Designing a minibinder for a Bacteroidia peptidyl-prolyl isomerase

How can a small protein cover a surface where aromatic and aliphatic side chains lie among acids, amides and exposed backbone? Covering nonpolar groups releases water favorably, while burying polar groups has a cost unless they find new partners. Our target, a peptidyl-prolyl cis-trans isomerase from Bacteroidia, poses this problem to a 64-residue binder with two helices and a trailing loop. All structures and binding effects here come from computation, not measurement.

Target sequence: MKITKDSYVTCEYELYTGSGKEEIVEKATPEAPLALIVGAGFLLEAFEKQLMGLEAGDKFDFTLTPEEAYGEVSDAYVLELEKELFKNDKGEFHSDVVYEGNAVPMLDNQGNQLVGIVEKVGDDTVTMNFNHPLAGQTLHFVGSVLEARPATEEDRQRLTAQFSGHAGGCCGDDHDHEGGCSCCSGCH

Starting binder: RRRLLRRWYRALFRAMLAAGVPTPSDRETLEDQRMAMDVMAWRAIRRSSEEGRAGSLRFVPKEQ

A model of the two together, with the target as the first chain:
């Protein structure tokens, strides 16, 4: 079956960065493959486009530009944050996590997930870099399609729940009500 | 580079748990979904920066 929109796909791959000195930065194996539904909106769109028309057993070897991937490095994503943000209830600075080179999990006021890399711990501020670690990099994917089939409703529910911060639960389906949704207590 | 990306994934997972995002409960599923989690987090970072909300960030502390 050829991969199209709404196909359930599993694949293995190695991901390399750089054109002149390629470094392997991630891989998926047949034992732990990447799983996706084409067109579901959770993966790089350019990556999904490269899989279109392939079949199980087909190999792929392609590159994505930074614009197609994680963008160019931007100074706009390097922020000076007050050290107060990183203190516990006793006023103690979390130096066990917030130190140069470490990745620090953060949230914005809407609950969006963010990760910053600590560039510098100053006297009053922490310099945090919110660029993706692969920003500015050309991504080179080499791999093969393991499975390609029409996505089932079970596949959609499983993958959608895994990739969405506000996953569409049973309350977002046919449980229509003017104000009283009880799908969490009534889901079977 | 791999070490940094691995630390980045761990931090992302902690942020997702703190936000109440449904995430894979086992290690096998988590490893299978690394790229998808990466794209989702990247989109969130871009939205926050473009909307000027970066000054309202809060730290997700280590689990005890």
């Amino acid at each position: 079956m050829k991969i199209t929109k709404d196909s359930y796909v599993t694949c293995e791959y190695e991901l390399y960065t750089g054109s002149g000195k390629e470094e392997i930065v991630e891989k998926a194996t047949p034992e732990a493959p990447l799983a996706l539904i084409v067109g579901a909106g959770f993966l790089l769109e350019a990556f999904e486009k490269q899989l279109m028309g392939l079949e199980a057993g087909d190999k792929f070897d392609f590159t994505l530009t930074p614009e197609e991937a994680y963008g160019e490095v931007s100074d706009a994503y390097v922020l000076e944050l007050e050290k107060e943000l990183f203190k516990n209830d006793k006023g103690e600075f979390h130096s066990d996590v917030v130190y140069e080179g470490n990745a620090v999990p953060m949230l914005d006021n809407q609950g969006n997930q963010l990760v910053g890399i600590v560039e510098k711990v100053g006297d009053d501020t922490v310099t945090m870099n919110f660029n993706h670690p692969l920003a500015g990099q050309t991504l080179h994917f080499v791999g093969s399609v393991l499975e390609a089939r029409p996505a089932t409703e079970e596949d959609r529910q499983r993958l959608t729940a895994q990739f969405s911060g506000h996953a569409g639960g049973c309350c977002g389906d046919d449980h229509d009500h003017e104000g009283g949704c009880s799908c969490c207590s009534g889901c079977h | 580079r791999r070490r940094l990306l691995r630390r980045w994934y761990r931090a992302l997972f902690r942020a997702m748990l703190a936000a109440g995002v449904p995430t894979p409960s086992d290690r096998e599923t988590l490893e299978d979904q690394r790229m998808a989690m990466d794209v989702m987090a990247w989109r969130a970072i871009r939205r926050s920066s473009e909307e000027g909300r970066a000054g309202s960030l809060r730290f997700v502390p280590k689990e005890q």

Each design mutates the binder that is the running best and is compared with it.

1. What change in predicted affinity results from V60K? Prediction: affinity falls, and valine stays. In the trailing loop, V60 forms a backbone hydrogen bond with target P105 and rests against P105, M106 and L107. The mutant cannot be placed reliably, so its contacts are unknown. A branched, nonpolar valine plausibly suits this strand edge better than a long, charged lysine.

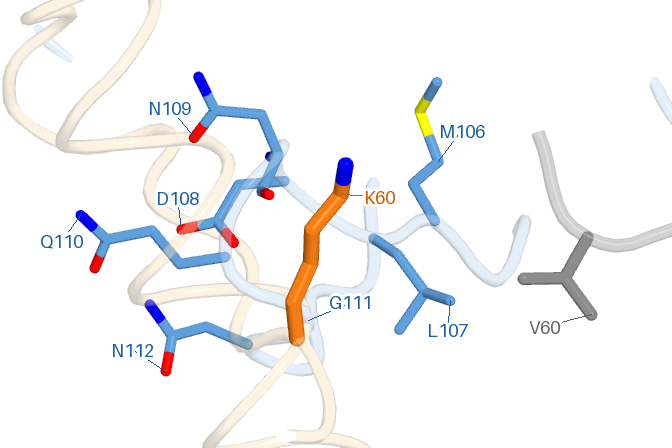
V60K laid onto the earlier design's pose, with the old side chain gray, the new one orange and target residues, including M106 and L107, blue. In every panel, a dashed line is a polar contact in that particular model; the description keeps to bonds found in a majority of the models.

2. How is S56E expected to change binding? Prediction: it leaves binding about as it is, and serine stays. Loop residue S56 already touches target N109, and glutamate adds a hydrogen bond to it. That bond may merely replace those both groups could make with water.

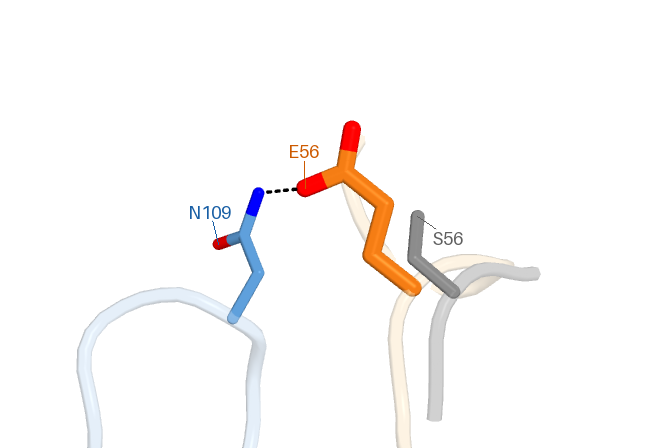
S56E beside target N109.

3. How does V39A compare with the running best in modelled affinity? Prediction: it falls short and is set aside. V39, on helix 2, sits against target F42, L43 and L44. No dependable pose emerges for the mutant, but removing two methyl groups probably leaves this hydrophobic patch underfilled.

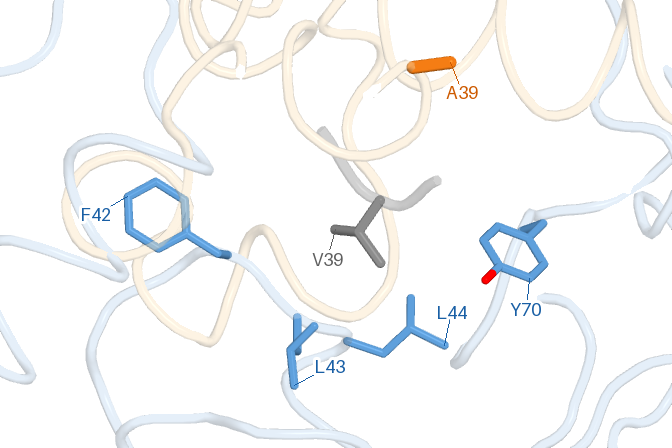
V39A laid onto the earlier design's pose, with target F42, L43, L44 and Y70.

4. Might R34T/S48F be expected to bind more poorly? Prediction: no, binding should be similar, and neither mutation is kept. On helix 2, R34 gives up a salt bridge with target E26 and a hydrogen bond to the backbone of target K27, leaving threonine just grazing E26. Binder position 48 trades a hydrogen bond with target D108 for packing against target L79. A gain could be offsetting a loss, or both mutations could matter little.

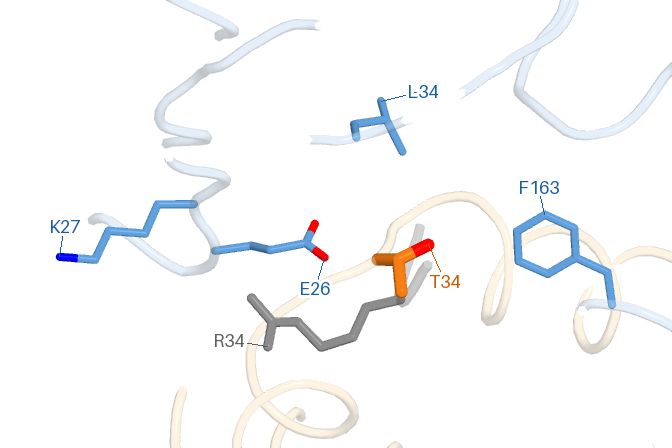
R34T with target E26, K27, L34 and F163.

5. What happens to predicted affinity with L57N? Prediction: it falls sharply, and leucine stays. L57 reaches from the trailing loop to target L81, D108 and F130. Asparagine is similar in size but polar, and the mutant has no trustworthy pose. The likely loss is a hydrophobic anchor that an amide cannot replace.

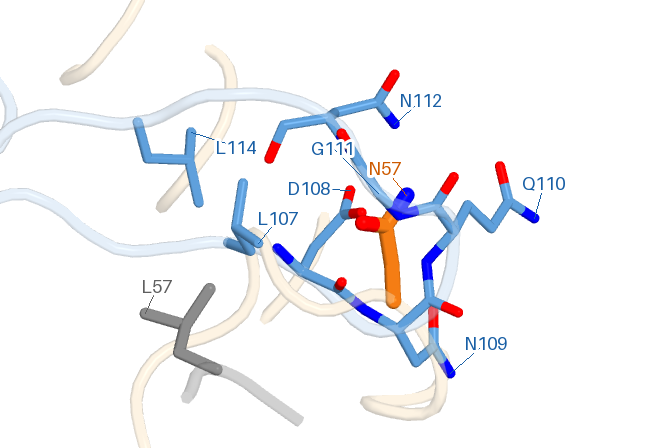
L57N laid onto the earlier design's pose, with target residues including L107, D108 and L114.

6. What should S49V do to binding? Prediction: it boosts binding, giving a new running best. Both side chains meet target Y77 from the end of helix 2, but valine presumably offers the ring a better nonpolar surface. Binder R46 also gains contact with Y77, while some distant contacts lapse, including that of binder L5 with target V25.

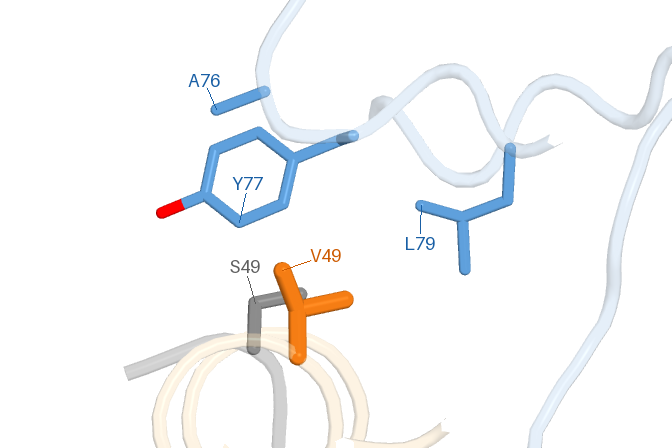
S49V with target A76, Y77 and L79.

7. Where does W42M stand against the running best in computed affinity? Prediction: it comes out ahead and is carried forward. On helix 2, tryptophan touches target Y70 and H132, whereas methionine keeps only Y70. Binder I45 takes over from R46 against target Y77. A slimmer, flexible chain may let the helix settle more easily, even though it reaches less of the target.

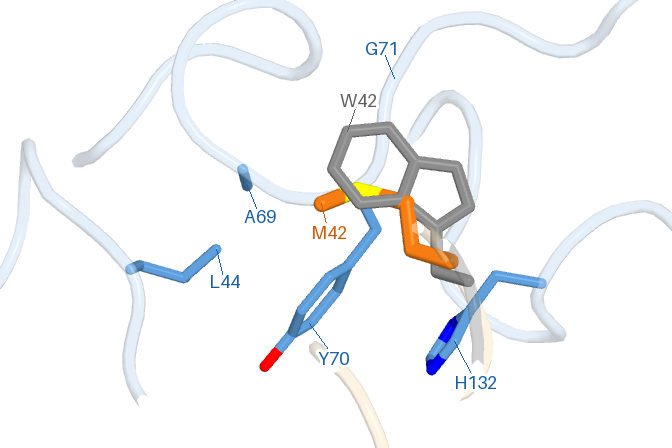
W42M with target residues including Y70 and H132.

8. Should we expect poorer binding from D38A? Prediction: no, it should bind better, and alanine is kept. D38, on helix 2, hydrogen-bonds to target Y70 and H132, but it also lies near the negative charge of target E26. Alanine surrenders both bonds and still touches Y70. Relief from repulsion, and from stripping water off a carboxylate, probably outweighs the lost bonds.

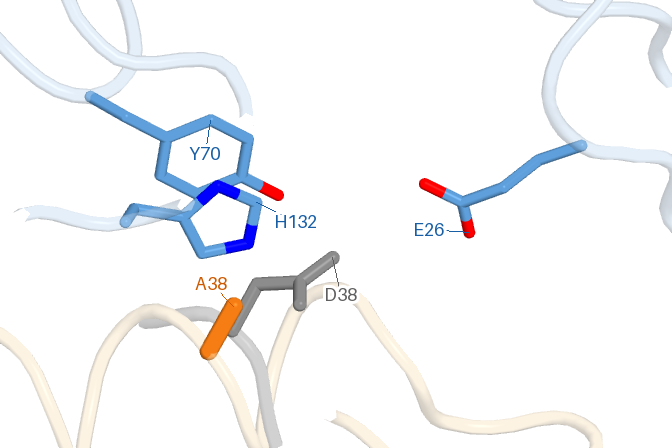
D38A with target E26, Y70 and H132.

9. How does predicted affinity respond to M42R? Prediction: it holds steady, so methionine remains. Arginine preserves the contact with target Y70 and adds a hydrogen bond to its backbone. Methionine and arginine share a flexible, unbranched stem, which suggests that this shape counts for more here than the group at its tip.

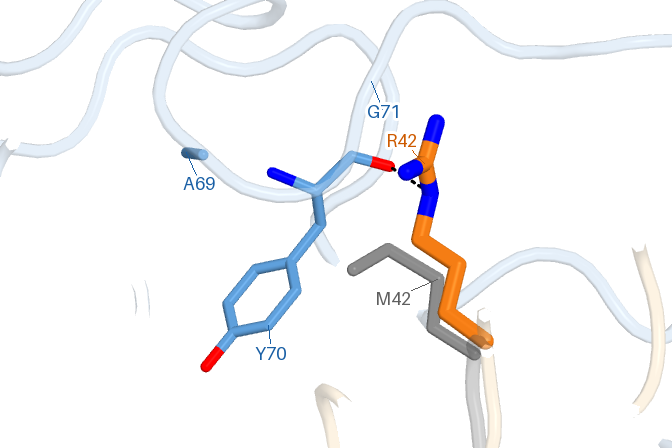
M42R with target A69, Y70 and G71.

10. What is D32G expected to do to binding? Prediction: it strengthens binding and joins the running best. The aspartate on helix 2 lies against target A32, while glycine only brushes target A28, A32, P33 and L34. Elsewhere, binder R27 gains a salt bridge with target E147, though it also nears the like-charged target R149, and binder E28 hydrogen-bonds to target Y8. Removing the side chain may allow this part of the helix to reseat.

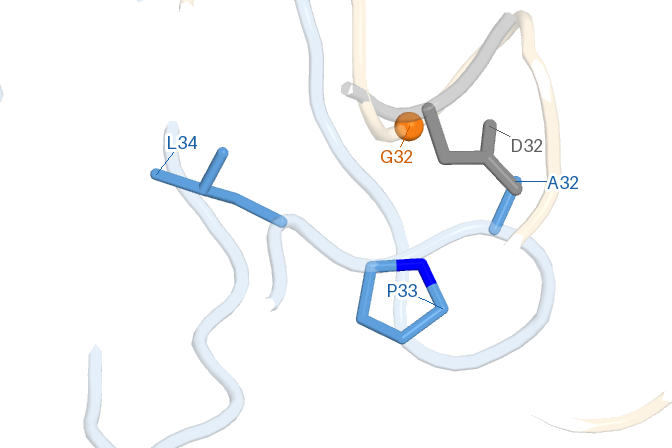
D32G with target A32, P33 and L34.

11. How does A11W measure up to the running best in modelled affinity? Prediction: it falls short, and alanine stays. On helix 1, A11 fits against target A103, P105 and V115. Tryptophan adds a hydrogen bond to the A103 backbone but loses V115. Binder R14 also leaves target P105, and binder M16 and A19 leave target Q113, suggesting that the bulky ring displaces the helix.

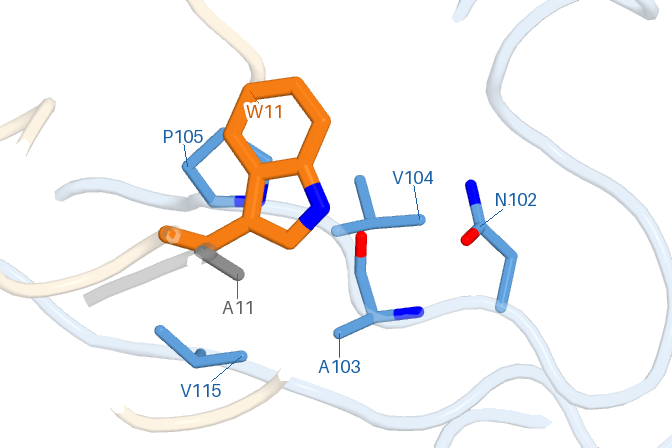
A11W with target residues including A103, P105 and V115.

12. Might S48L/K62P be expected to weaken binding? Prediction: no, binding should improve, and both mutations are carried forward. On helix 2, leucine rests against target D108, which serine by now scarcely reaches. In the trailing loop, proline meets target H94 and V97, where lysine has no lasting partner. Binder R53 also regains a salt bridge with D108. Added packing or a stiffer loop could contribute, but neither mutation can be credited alone.

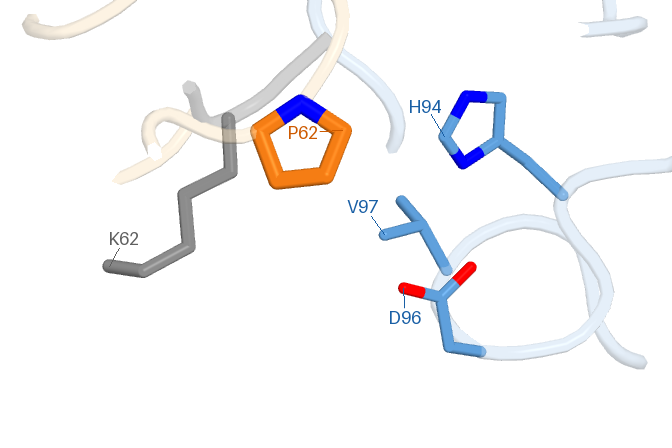
K62P with target H94, D96 and V97.

13. What change in predicted affinity follows L12F/R43F? Prediction: there is little change, and the pair is dropped. On helix 1, F12 touches target Q113 and V115 just as leucine does. On helix 2, F43 exchanges arginine's hydrogen bonds to the backbone of target G41 and L43 for contact with target H166. The rings bring no apparent net benefit, and their separate effects are unresolved.

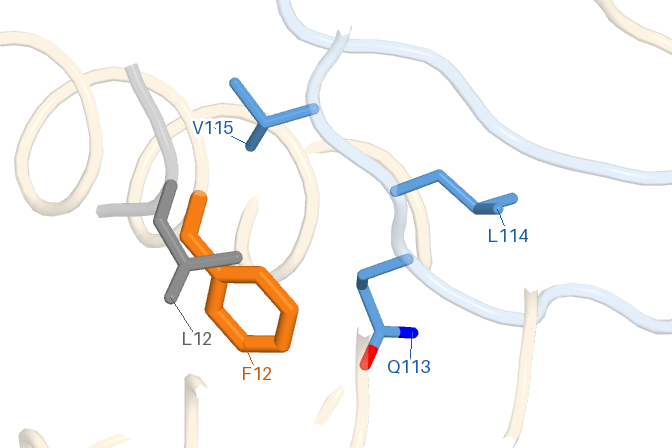
L12F with target Q113, L114 and V115.

14. How should P22V alter binding? Prediction: it boosts binding and is kept. In the loop between the helices, proline contacts target A161, whereas valine only skims target Q162, so local contacts do not explain the gain. Elsewhere, binder M16 and L30 both reach target F163, and binder Y9 switches its hydrogen bond from target E26 to H132. Releasing proline's backbone constraint may permit these adjustments.

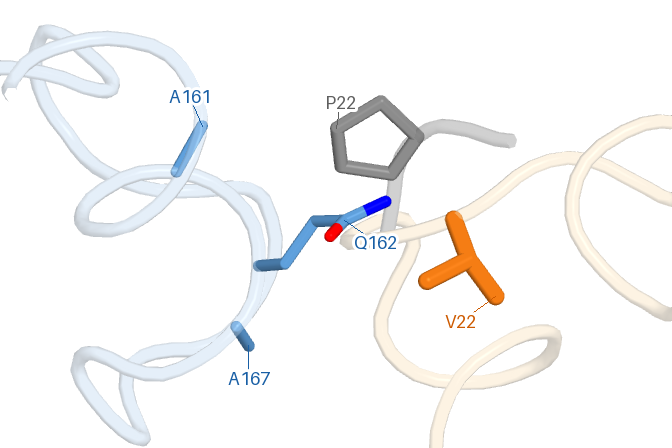
P22V with target A161, Q162 and A167.

15. How does W8L compare with the running best in computed affinity? Prediction: the two match closely, and tryptophan stays. From helix 1, W8 spans target V115, I117, H132 and P133. Leucine retains V115 and P133, while binder L12 picks up target L114 and binder R46 picks up target Y77. A smaller hydrophobic side chain seems sufficient here.

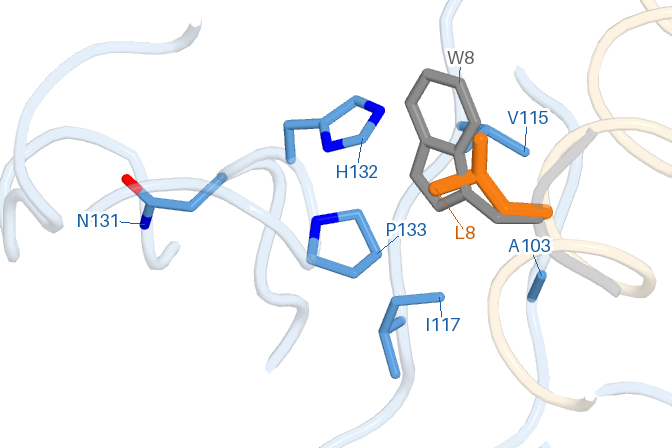
W8L with target residues including V115, I117, H132 and P133.

The best design overall is design 14, which carries P22V/D32G/D38A/W42M/S48L/V49 in place of S49, together with K62P, and is predicted to bind far better than the start.

Final binder: RRRLLRRWYRALFRAMLAAGVVTPSDRETLEGQRMAMAVMAMRAIRRLVEEGRAGSLRFVPPEQ

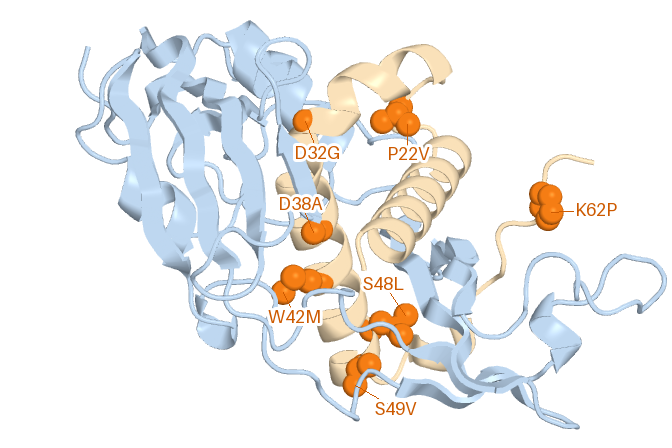
The whole final complex, with the target pale blue, the binder pale orange and the side chains that differ from the start as orange spheres.

What, then, does this target want from a binder? The predictions favor nonpolar anchors: above all binder L57 against target L81 and F130, then binder V39 against target F42, L43 and L44, and binder V60 along the target strand from P105 to L107. Binder M35 and F59 also occupy hydrophobic patches in the model, although no mutation tests them.

Around those anchors, the predictions favor small residues at binder positions 11, 32 and 38, a flexible chain at 42, valine at 22 and 49, and L48 together with P62. Position 8 accepts either tryptophan or leucine. They disfavor shrinking the anchor at 39, putting polar side chains at 57 or 60, crowding position 11, and placing an acid beside target E26. An extra hydrogen bond, as at binder position 42 or 56, is no guarantee of higher predicted affinity.